Client: The target is a type II toxin-antitoxin system VapC family toxin from Desulfovibrionaceae.

Target sequence: MRPIILDASVAAKWFTSEPGGDAAAAYMRSGIDLYAPDFFLIEMDNLLAKFVRRGDMTRLEAEEARETLAGQPILYFETSELRDHAWEIATMTGRAMYDCLYVALAVALEGVMVTADARLAQGLMGTPFGEYVELTG

Starting minibinder: MSEEEKRKLREELRKLIYSNDLPPELQKKIEKVIEKFGVEEAAEFLMFLLKLGFDLGKKVPGDYEEVEEKAKEIYEKLKKQ

In silico complex, binder last:
Amino acid sequence: MRPIILDASVAAKWFTSEPGGDAAAAYMRSGIDLYAPDFFLIEMDNLLAKFVRRGDMTRLEAEEARETLAGQPILYFETSELRDHAWEIATMTGRAMYDCLYVALAVALEGVMVTADARLAQGLMGTPFGEYVELTG
Amino acid sequence: MSEEEKRKLREELRKLIYSNDLPPELQKKIEKVIEKFGVEEAAEFLMFLLKLGFDLGKKVPGDYEEVEEKAKEIYEKLKKQ
């Protein structure tokens, strides 16, 4: 099975009632090897802080979510090692640097970035990087 | 650019990837890009993949610096008006 590069948009569904939560939960429970740039941790913290600010979570619930995430067997790659490659992808495709960190990792591992961001997936389909991104619900 | 010039550059890119013993999986990736998107995209993608392998240090065995430079030359020819 191809390595799965986990996008924050998919992992966020682990902690919300948003559509697509069942598909996202499959990645958590399946024993599938998951990979991400270490920037993923900052993105997840940012999302959880946003949920607290909006009243969607208490601070205690958000801390529990952070602990649950820390318990997941995700293999992290240093963003600093991906940065220059993400820059190349971003300037080749017009996608945001943050997204291109994940794409660079997917290419490096011969894997696939799974994302809930339809605009990202669509924007990459017309490029050679489209084979490294999969839209999930 | 004319269809004949594009054909010639496509042949040049293929010669580059096969004559330098690039890994077969890399050759397949570049062939897919040529077929699906064209020679400009393929040359640019080849340069990207070679840089990625070199910078990550151990994923693409061999020294492909000359291949990267030749791919850049092909890409630059495509971008000239």
């Amino acid at each position: 099975m191809r390595p799965i590069i986990l996008d924050a948009s998919v992992a966020a569904k682990w902690f919300t009632s948003e559509p697509g939560g069942d598909a996202a939960a499959a990645y958590m429970r399946s024993g599938i090897d998951l990979y991400a740039p270490d920037f993923f941790l900052i993105e997840m913290d940012n999302l959880l802080a946003k949920f607290v600010r909006r009243g969607d979570m208490t601070r205690l619930e958000a801390e529990e979510a952070r602990e649950t995430l820390a318990g997941q067997p995700i293999l992290y790659f240093e963003t600093s090692e991906l940065r220059d490659h993400a820059w190349e992808i971003a300037t080749m495709t017009g996608r945001a640097m943050y997204d291109c960190l994940y794409v660079a990792l997917a290419v490096a591992l011969e894997g696939v970035m799974v994302t809930a961001d339809a605009r990202l997936a669509q924007g990459l389909m017309g490029t050679p990087f489209g084979e490294y991104v999969e839209l999930t619900g | 650019m004319s269809e004949e010039e594009k054909r010639k550059l496509r042949e040049e890119l293929r010669k580059l990837i096969y004559s330098n013993d690039l890994p077969p999986e890399l050759q397949k990736k570049i062939e897919k890009v040529i077929e699906k998107f064209g020679v400009e995209e393929a040359a640019e993608f080849l340069m990207f993949l070679l840089k990625l392998g070199f910078d990550l240090g151990k994923k693409v065995p061999g020294d492909y610096e000359e291949v990267e430079e030749k791919a850049k030359e092909i890409y630059e020819k495509l971008k000239k008006q």

Consultant: All structures and binding outcomes here are predictions; none is measured.

Client: The first trial changes binder Phe37 to Thr and Phe45 to Trp. Phe37 rests on target Gly126, Thr127 and Pro128, and Phe45 on Pro128 and Phe129. Is that favourable for binding?

Consultant: No, it is predicted to be very unfavourable. No reliable bound arrangement emerges. Thr may cover too little of that target loop, or Trp may crowd it.

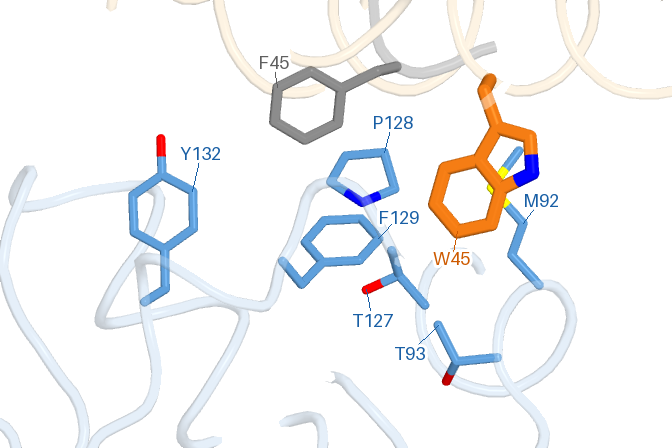
Phe45 to Trp near target Pro128 and Phe129, with the old side chain gray, the new one orange and target residues blue. These views use one predicted model apiece and draw its polar contacts as dashes; the description keeps to bonds found in a majority of the models.

Client: Take Phe45 to Tyr with Leu56 to Asn, both in the binder's third helix. Leu56 touches target Ala108. Is this variant expected to bind less well than the parent?

Consultant: Yes, weaker binding is predicted, with the placement uncertain. Both mutations bring polar groups to nonpolar contacts, which may be costly.

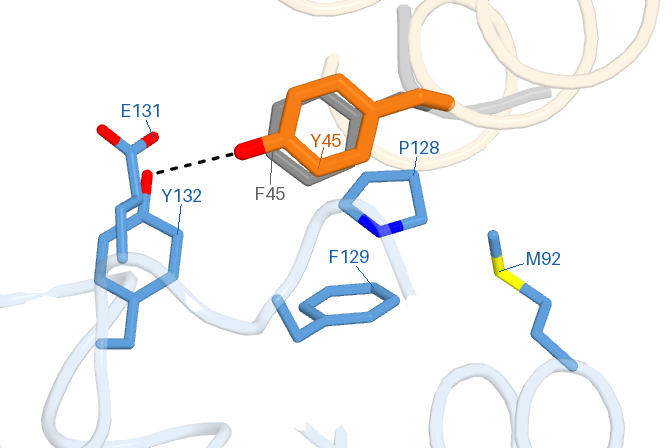
Phe45 to Tyr near target Pro128 and Phe129.

Client: Binder Glu41 only grazes target Pro128. Tell me what Glu41 to Arg with Phe45 to Asp does to predicted affinity.

Consultant: It lowers predicted affinity sharply and leaves no trustworthy complex. Burying a charged Asp against target Pro128 and Phe129 is the likelier problem, though Arg may contribute.

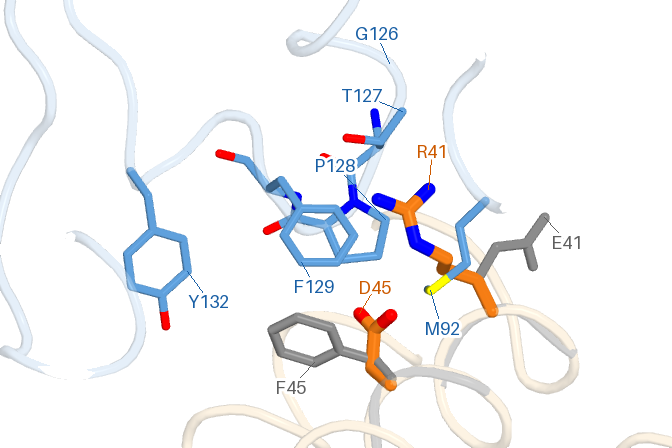
Phe45 to Asp and Glu41 to Arg near target Pro128 and Phe129, with the variant overlaid on the parent's pose.

Client: Is Leu26 to Met with Leu56 to Phe an upgrade? Binder Leu26 has no lasting target contact, and Leu56 meets only target Ala108.

Consultant: Yes, a large predicted upgrade, and this becomes the parent. Met26 stays off the interface, while Phe56 reaches target Phe77 and Leu82 as well as Ala108. The ring probably fills that hydrophobic patch better, although the mutations are not tried separately.

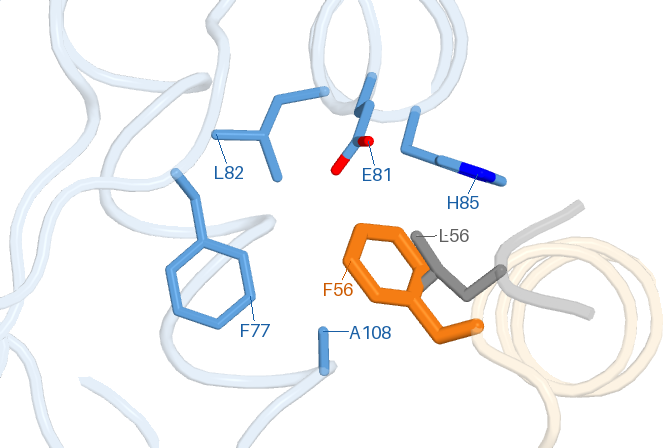
Leu56 to Phe near target Phe77, Leu82 and Ala108.

Client: Binder Phe48 sits among target His85, Glu88, Ile89, Val107 and Phe129. Could you say whether Phe48 to Tyr is favourable?

Consultant: No, it is strongly unfavourable in the prediction. Tyr keeps the same neighbours, so the contacts alone don't explain it. Its hydroxyl may be buried without a hydrogen-bond partner.

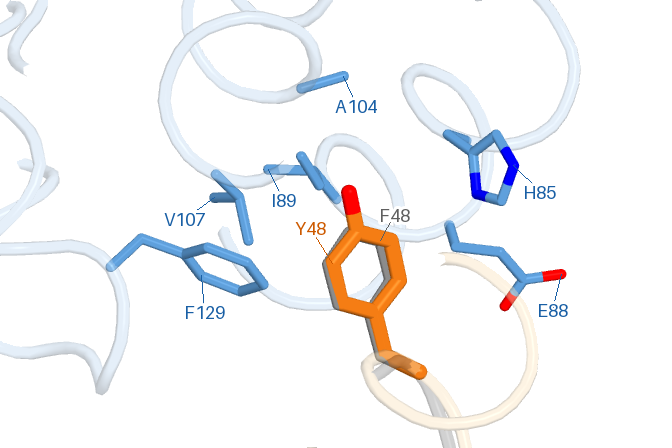
Phe48 to Tyr among target His85, Ile89, Val107 and Phe129.

Client: Binder Val33 touches target Pro128. Lys58, in a binder loop, hydrogen-bonds to the target's Ala108 backbone and pairs with Glu110. Is Val33 to Tyr with Lys58 to Phe predicted to bind less well?

Consultant: Yes, much weaker binding is expected. Tyr33 keeps Pro128 and adds a hydrogen bond to target Glu131, but Phe58 merely brushes Ala108. Losing both of the lysine's polar links plausibly outweighs that addition.

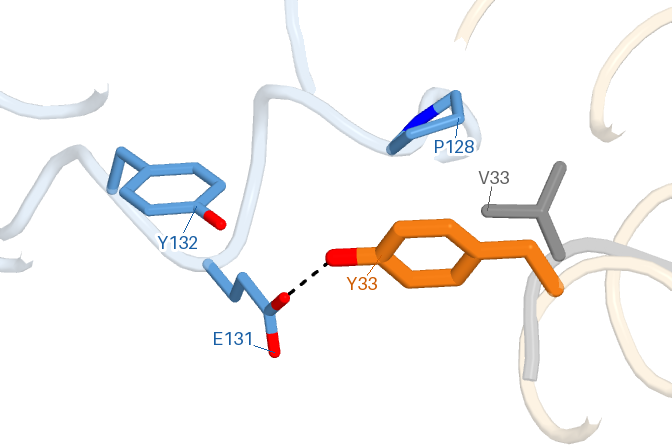
Val33 to Tyr near target Pro128 and Glu131.

Client: What do Phe45 to Met and Phe56 to Leu do to computed affinity? These binder rings cover target Pro128 and Phe129, and Phe77, Leu82 and Ala108, respectively.

Consultant: They lower modelled affinity greatly. Met45 keeps its partners and binder Glu41 settles against Pro128, but Leu56 has no stable contact, and binder Lys58 loses its salt bridge to Glu110. Neither aliphatic chain seems to replace a flat ring.

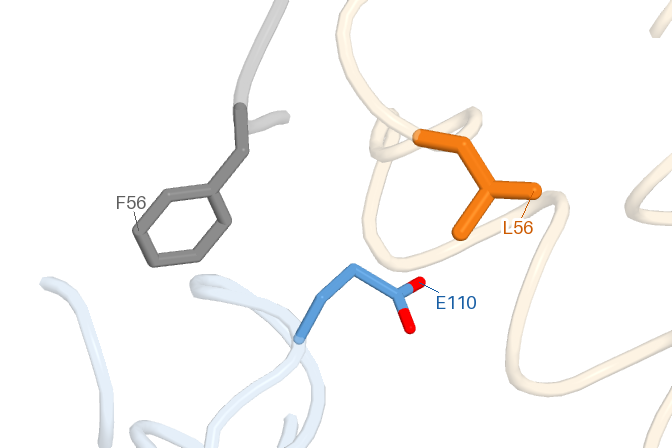
Phe56 to Leu with target Glu110, the old binder overlaid on the new pose.

Client: Binder Glu44, in the third helix, lies against target Met92. Is Glu44 to Trp an upgrade?

Consultant: Yes, a predicted upgrade, and it is carried forward. Trp44 touches target Glu88 and Phe129 in addition to Met92. The broad indole may help by covering more surface.

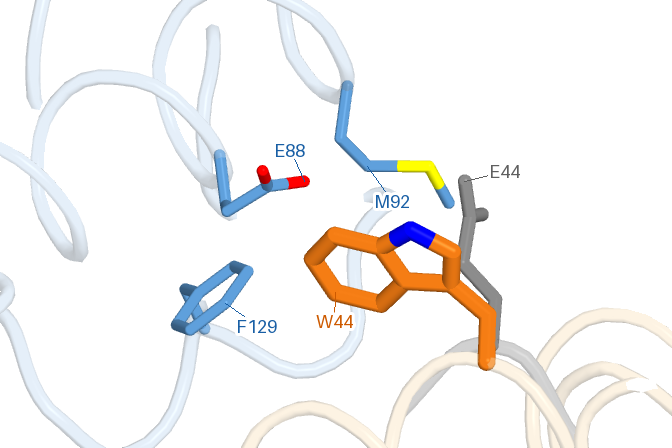
Glu44 to Trp near target Glu88, Met92 and Phe129.

Client: Is changing that Trp44 to Leu, with Asp55 to Glu, favourable? Binder Asp55 touches and hydrogen-bonds to target His85.

Consultant: No, it is predicted to be far worse. Leu44 reaches only Met92, and binder Lys51 loses contact with His85. Glu55 keeps the hydrogen bond, but its extra length may disturb the fit there. Neither mutation can be singled out.

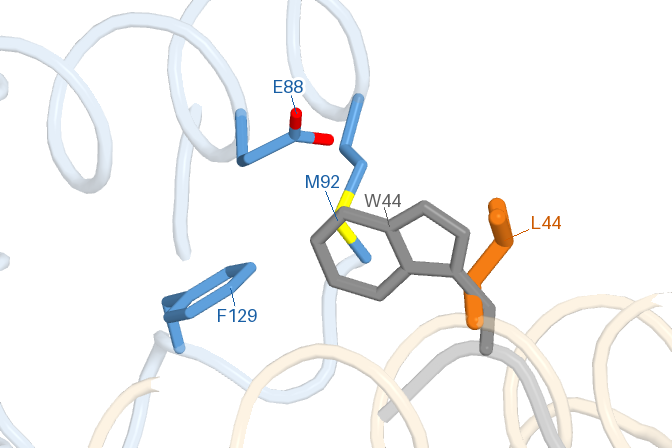
Trp44 to Leu near target Glu88, Met92 and Phe129.

Client: Is weaker binding predicted for Phe56 to Met with Lys58 to Arg? In the parent, these binder residues span target Phe77, Leu82, Ala108 and Glu110.

Consultant: Yes, it is expected to weaken. Met56 keeps Phe77 and Ala108 but misses Leu82. Arg58 holds the backbone hydrogen bond but loses Glu110, and binder Lys51 leaves target His85. Preserving hydrophobicity and charge appears insufficient when the shapes change.

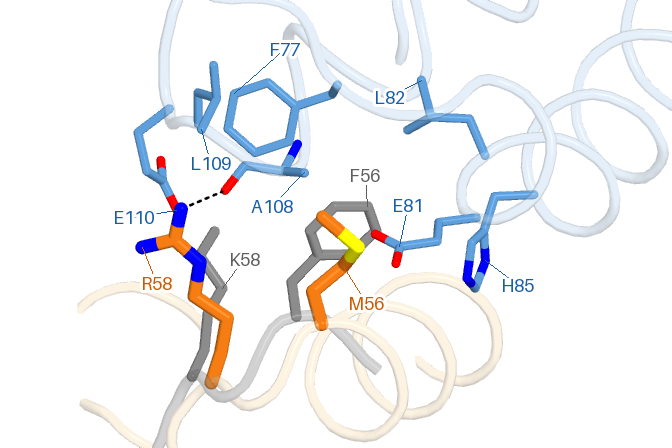
Phe56 to Met and Lys58 to Arg near target Phe77, Leu82, Ala108 and Glu110.

Client: Tell me what Phe45 to Leu alone does to modelled affinity, given that ring's contact with target Pro128 and Phe129.

Consultant: It lowers computed affinity steeply. Leu still touches both, while binder Lys29 gains a salt bridge to target Glu131 and Lys51 slips off His85. This trial isolates position 45, and suggests that a flat aromatic face suits proline and phenylalanine better than a branched chain does.

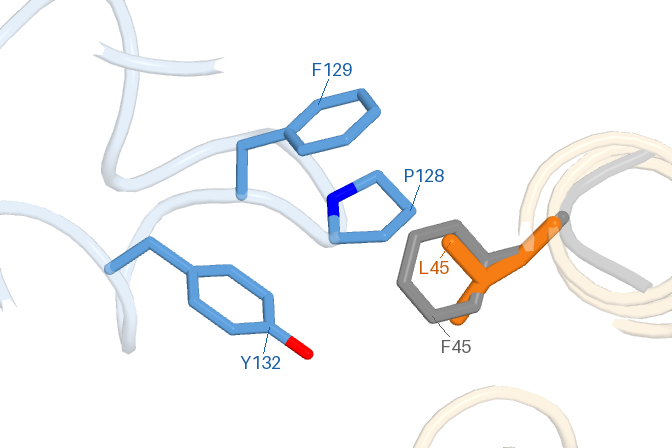
Phe45 to Leu near target Pro128 and Phe129.

Client: Binder Lys51 and Asp55 both touch target His85, Asp55 with a hydrogen bond. Is Lys51 to Phe with Asp55 to His an upgrade?

Consultant: No, a large predicted downgrade. Phe51 contacts target Asp84, His85 and Glu88. His55 stays against His85 without the hydrogen bond, and binder Lys58 loses its bond to the Ala108 backbone. A greasy ring probably suits this acidic edge poorly, and the lost bonds may add to the cost.

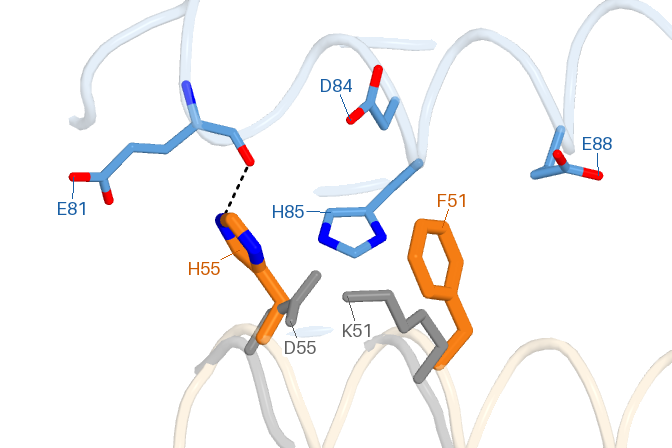
Lys51 to Phe and Asp55 to His near target Asp84, His85 and Glu88.

Client: Back at the binder ring on target Pro128 and Phe129, is Phe45 to Gln favourable?

Consultant: No, it is modelled as highly unfavourable, with no dependable docking. An amide would likely give up water there and get little in return.

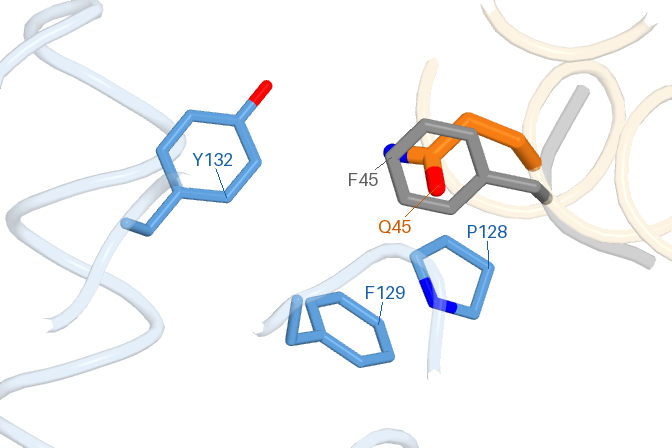
Phe45 to Gln near target Pro128 and Phe129.

Client: Is Phe48 to Asn with Leu49 to Met expected to bind less well? Binder Phe48 fills the space around target Ile89, Val107 and Phe129, while Leu49 hardly reaches Val107.

Consultant: Yes, far weaker binding is expected, and the binder finds no convincing position. Small, polar Asn probably leaves that space unfilled, though Met49's share is unknown.

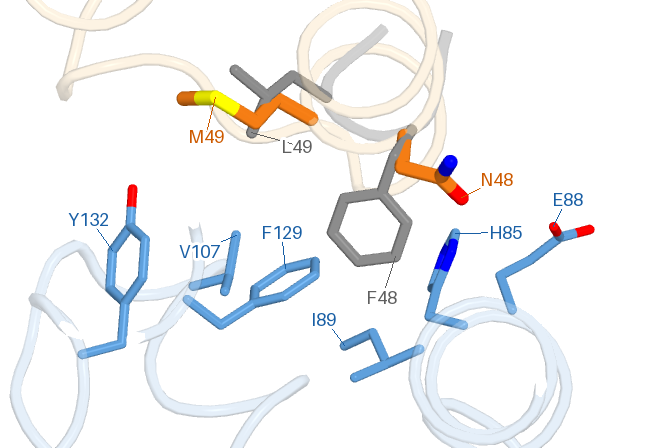
Phe48 to Asn and Leu49 to Met near target Ile89, Val107 and Phe129.

Client: Binder Gly62, in a loop, and Glu65, in the fourth helix, make no persistent target contact. What do Gly62 to Lys and Glu65 to Lys do to computed affinity?

Consultant: They raise predicted affinity, and both join the parent. Neither lysine holds on to the target, so contacts offer no explanation. Added positive charge might complement the acidic target from a distance.

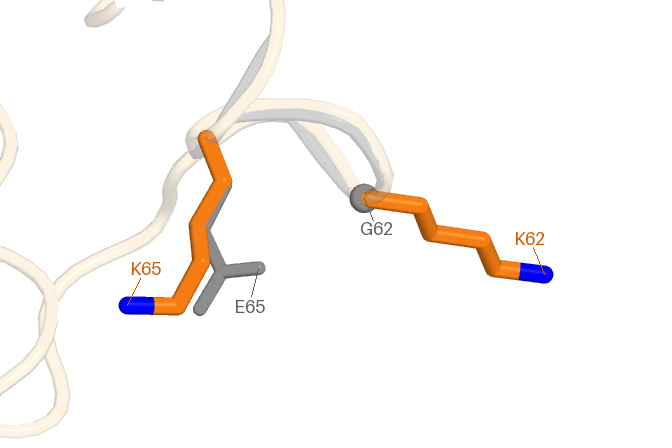
Gly62 to Lys and Glu65 to Lys, with no target residue close enough to draw.

Client: Is Phe37 to Val with Phe56 to Tyr an upgrade? Binder Phe37 covers target Gly126 through Pro128, and Phe56 covers Phe77, Leu82 and Ala108.

Consultant: No, a predicted downgrade. Val37 loses Pro128. Tyr56 keeps Ala108 but trades Phe77 and Leu82 for target His85 and a hydrogen bond to the Glu81 backbone. Binder Glu41 gains target Met92 and Pro128, while Lys51 loses His85. The new contacts apparently don't repay the lost hydrophobic packing.

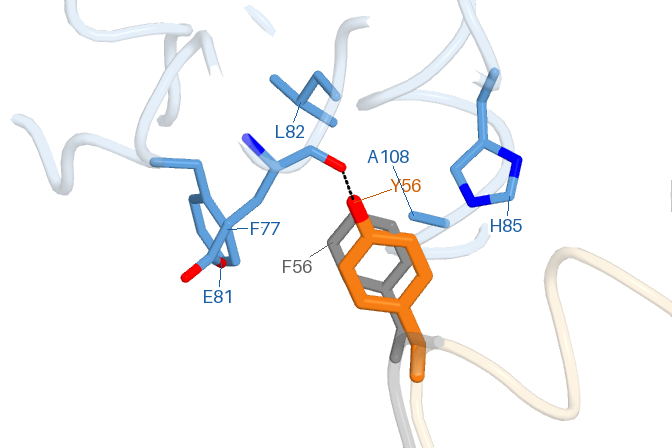
Phe56 to Tyr near target Phe77, Glu81, Leu82 and His85.

Client: Binder Trp44 touches target Glu88, Met92 and Phe129. Is reverting Trp44 to Glu favourable?

Consultant: It is predicted to be neutral, so the parent stays. Glu44 touches only Met92, and binder Phe56 picks up target His85. Trp's earlier advantage may therefore depend on the rest of the sequence, or be less firm than it looked.

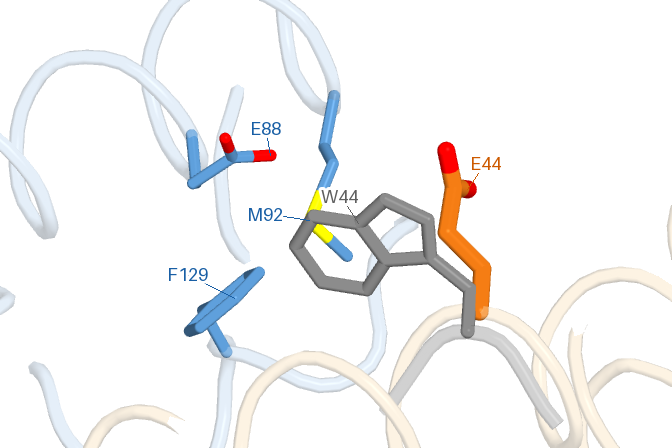
Trp44 to Glu near target Glu88, Met92 and Phe129.

Client: Which design is best overall?

Consultant: The one carrying Leu26 to Met, Glu44 to Trp, Leu56 to Phe, Gly62 to Lys and Glu65 to Lys. It is predicted to bind far better than the start, with a confidently modelled interface.

Final sequence: MSEEEKRKLREELRKLIYSNDLPPEMQKKIEKVIEKFGVEEAAWFLMFLLKLGFDFGKKVPKDYKEVEEKAKEIYEKLKKQ

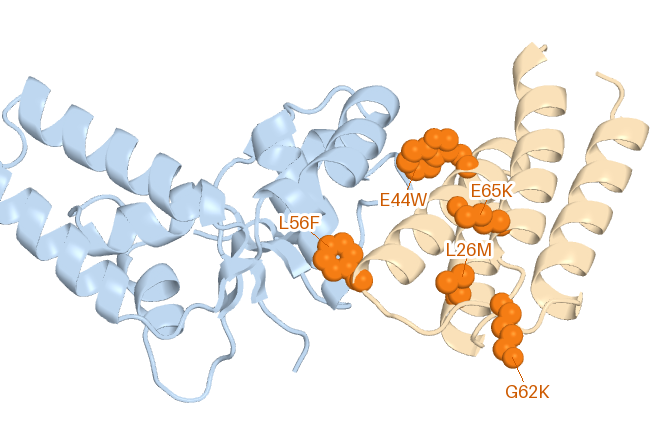
The final complex, with the target pale blue, the binder pale orange and side chains that differ from the start as orange spheres.

Client: What does this target want from a binder?

Consultant: The predictions favor phenylalanines along the binder's third helix: Phe45 on target Pro128 and Phe129, Phe48 among Ile89, Val107 and Phe129, and Phe56 on Phe77, Leu82 and Ala108. Single mutations support the first two, while Phe56 is only changed in pairs. Binder Leu52 packs alongside them, and Val33 and Phe37 cover the target's Pro128 loop. Trp44 fits but seems optional.

Around this core, they favor keeping binder Asp55 bonded to target His85 with Lys51 beside it, and Lys58 linked to Ala108 and Glu110. Binder Lys29 and Lys32 pair with target Glu110 and Glu131, and the outlying Lys62 and Lys65 appear helpful together.

Avoid polar or aliphatic replacements for the core rings, even Tyr with its single added hydroxyl, and avoid trading the polar links at the edge for aromatic bulk.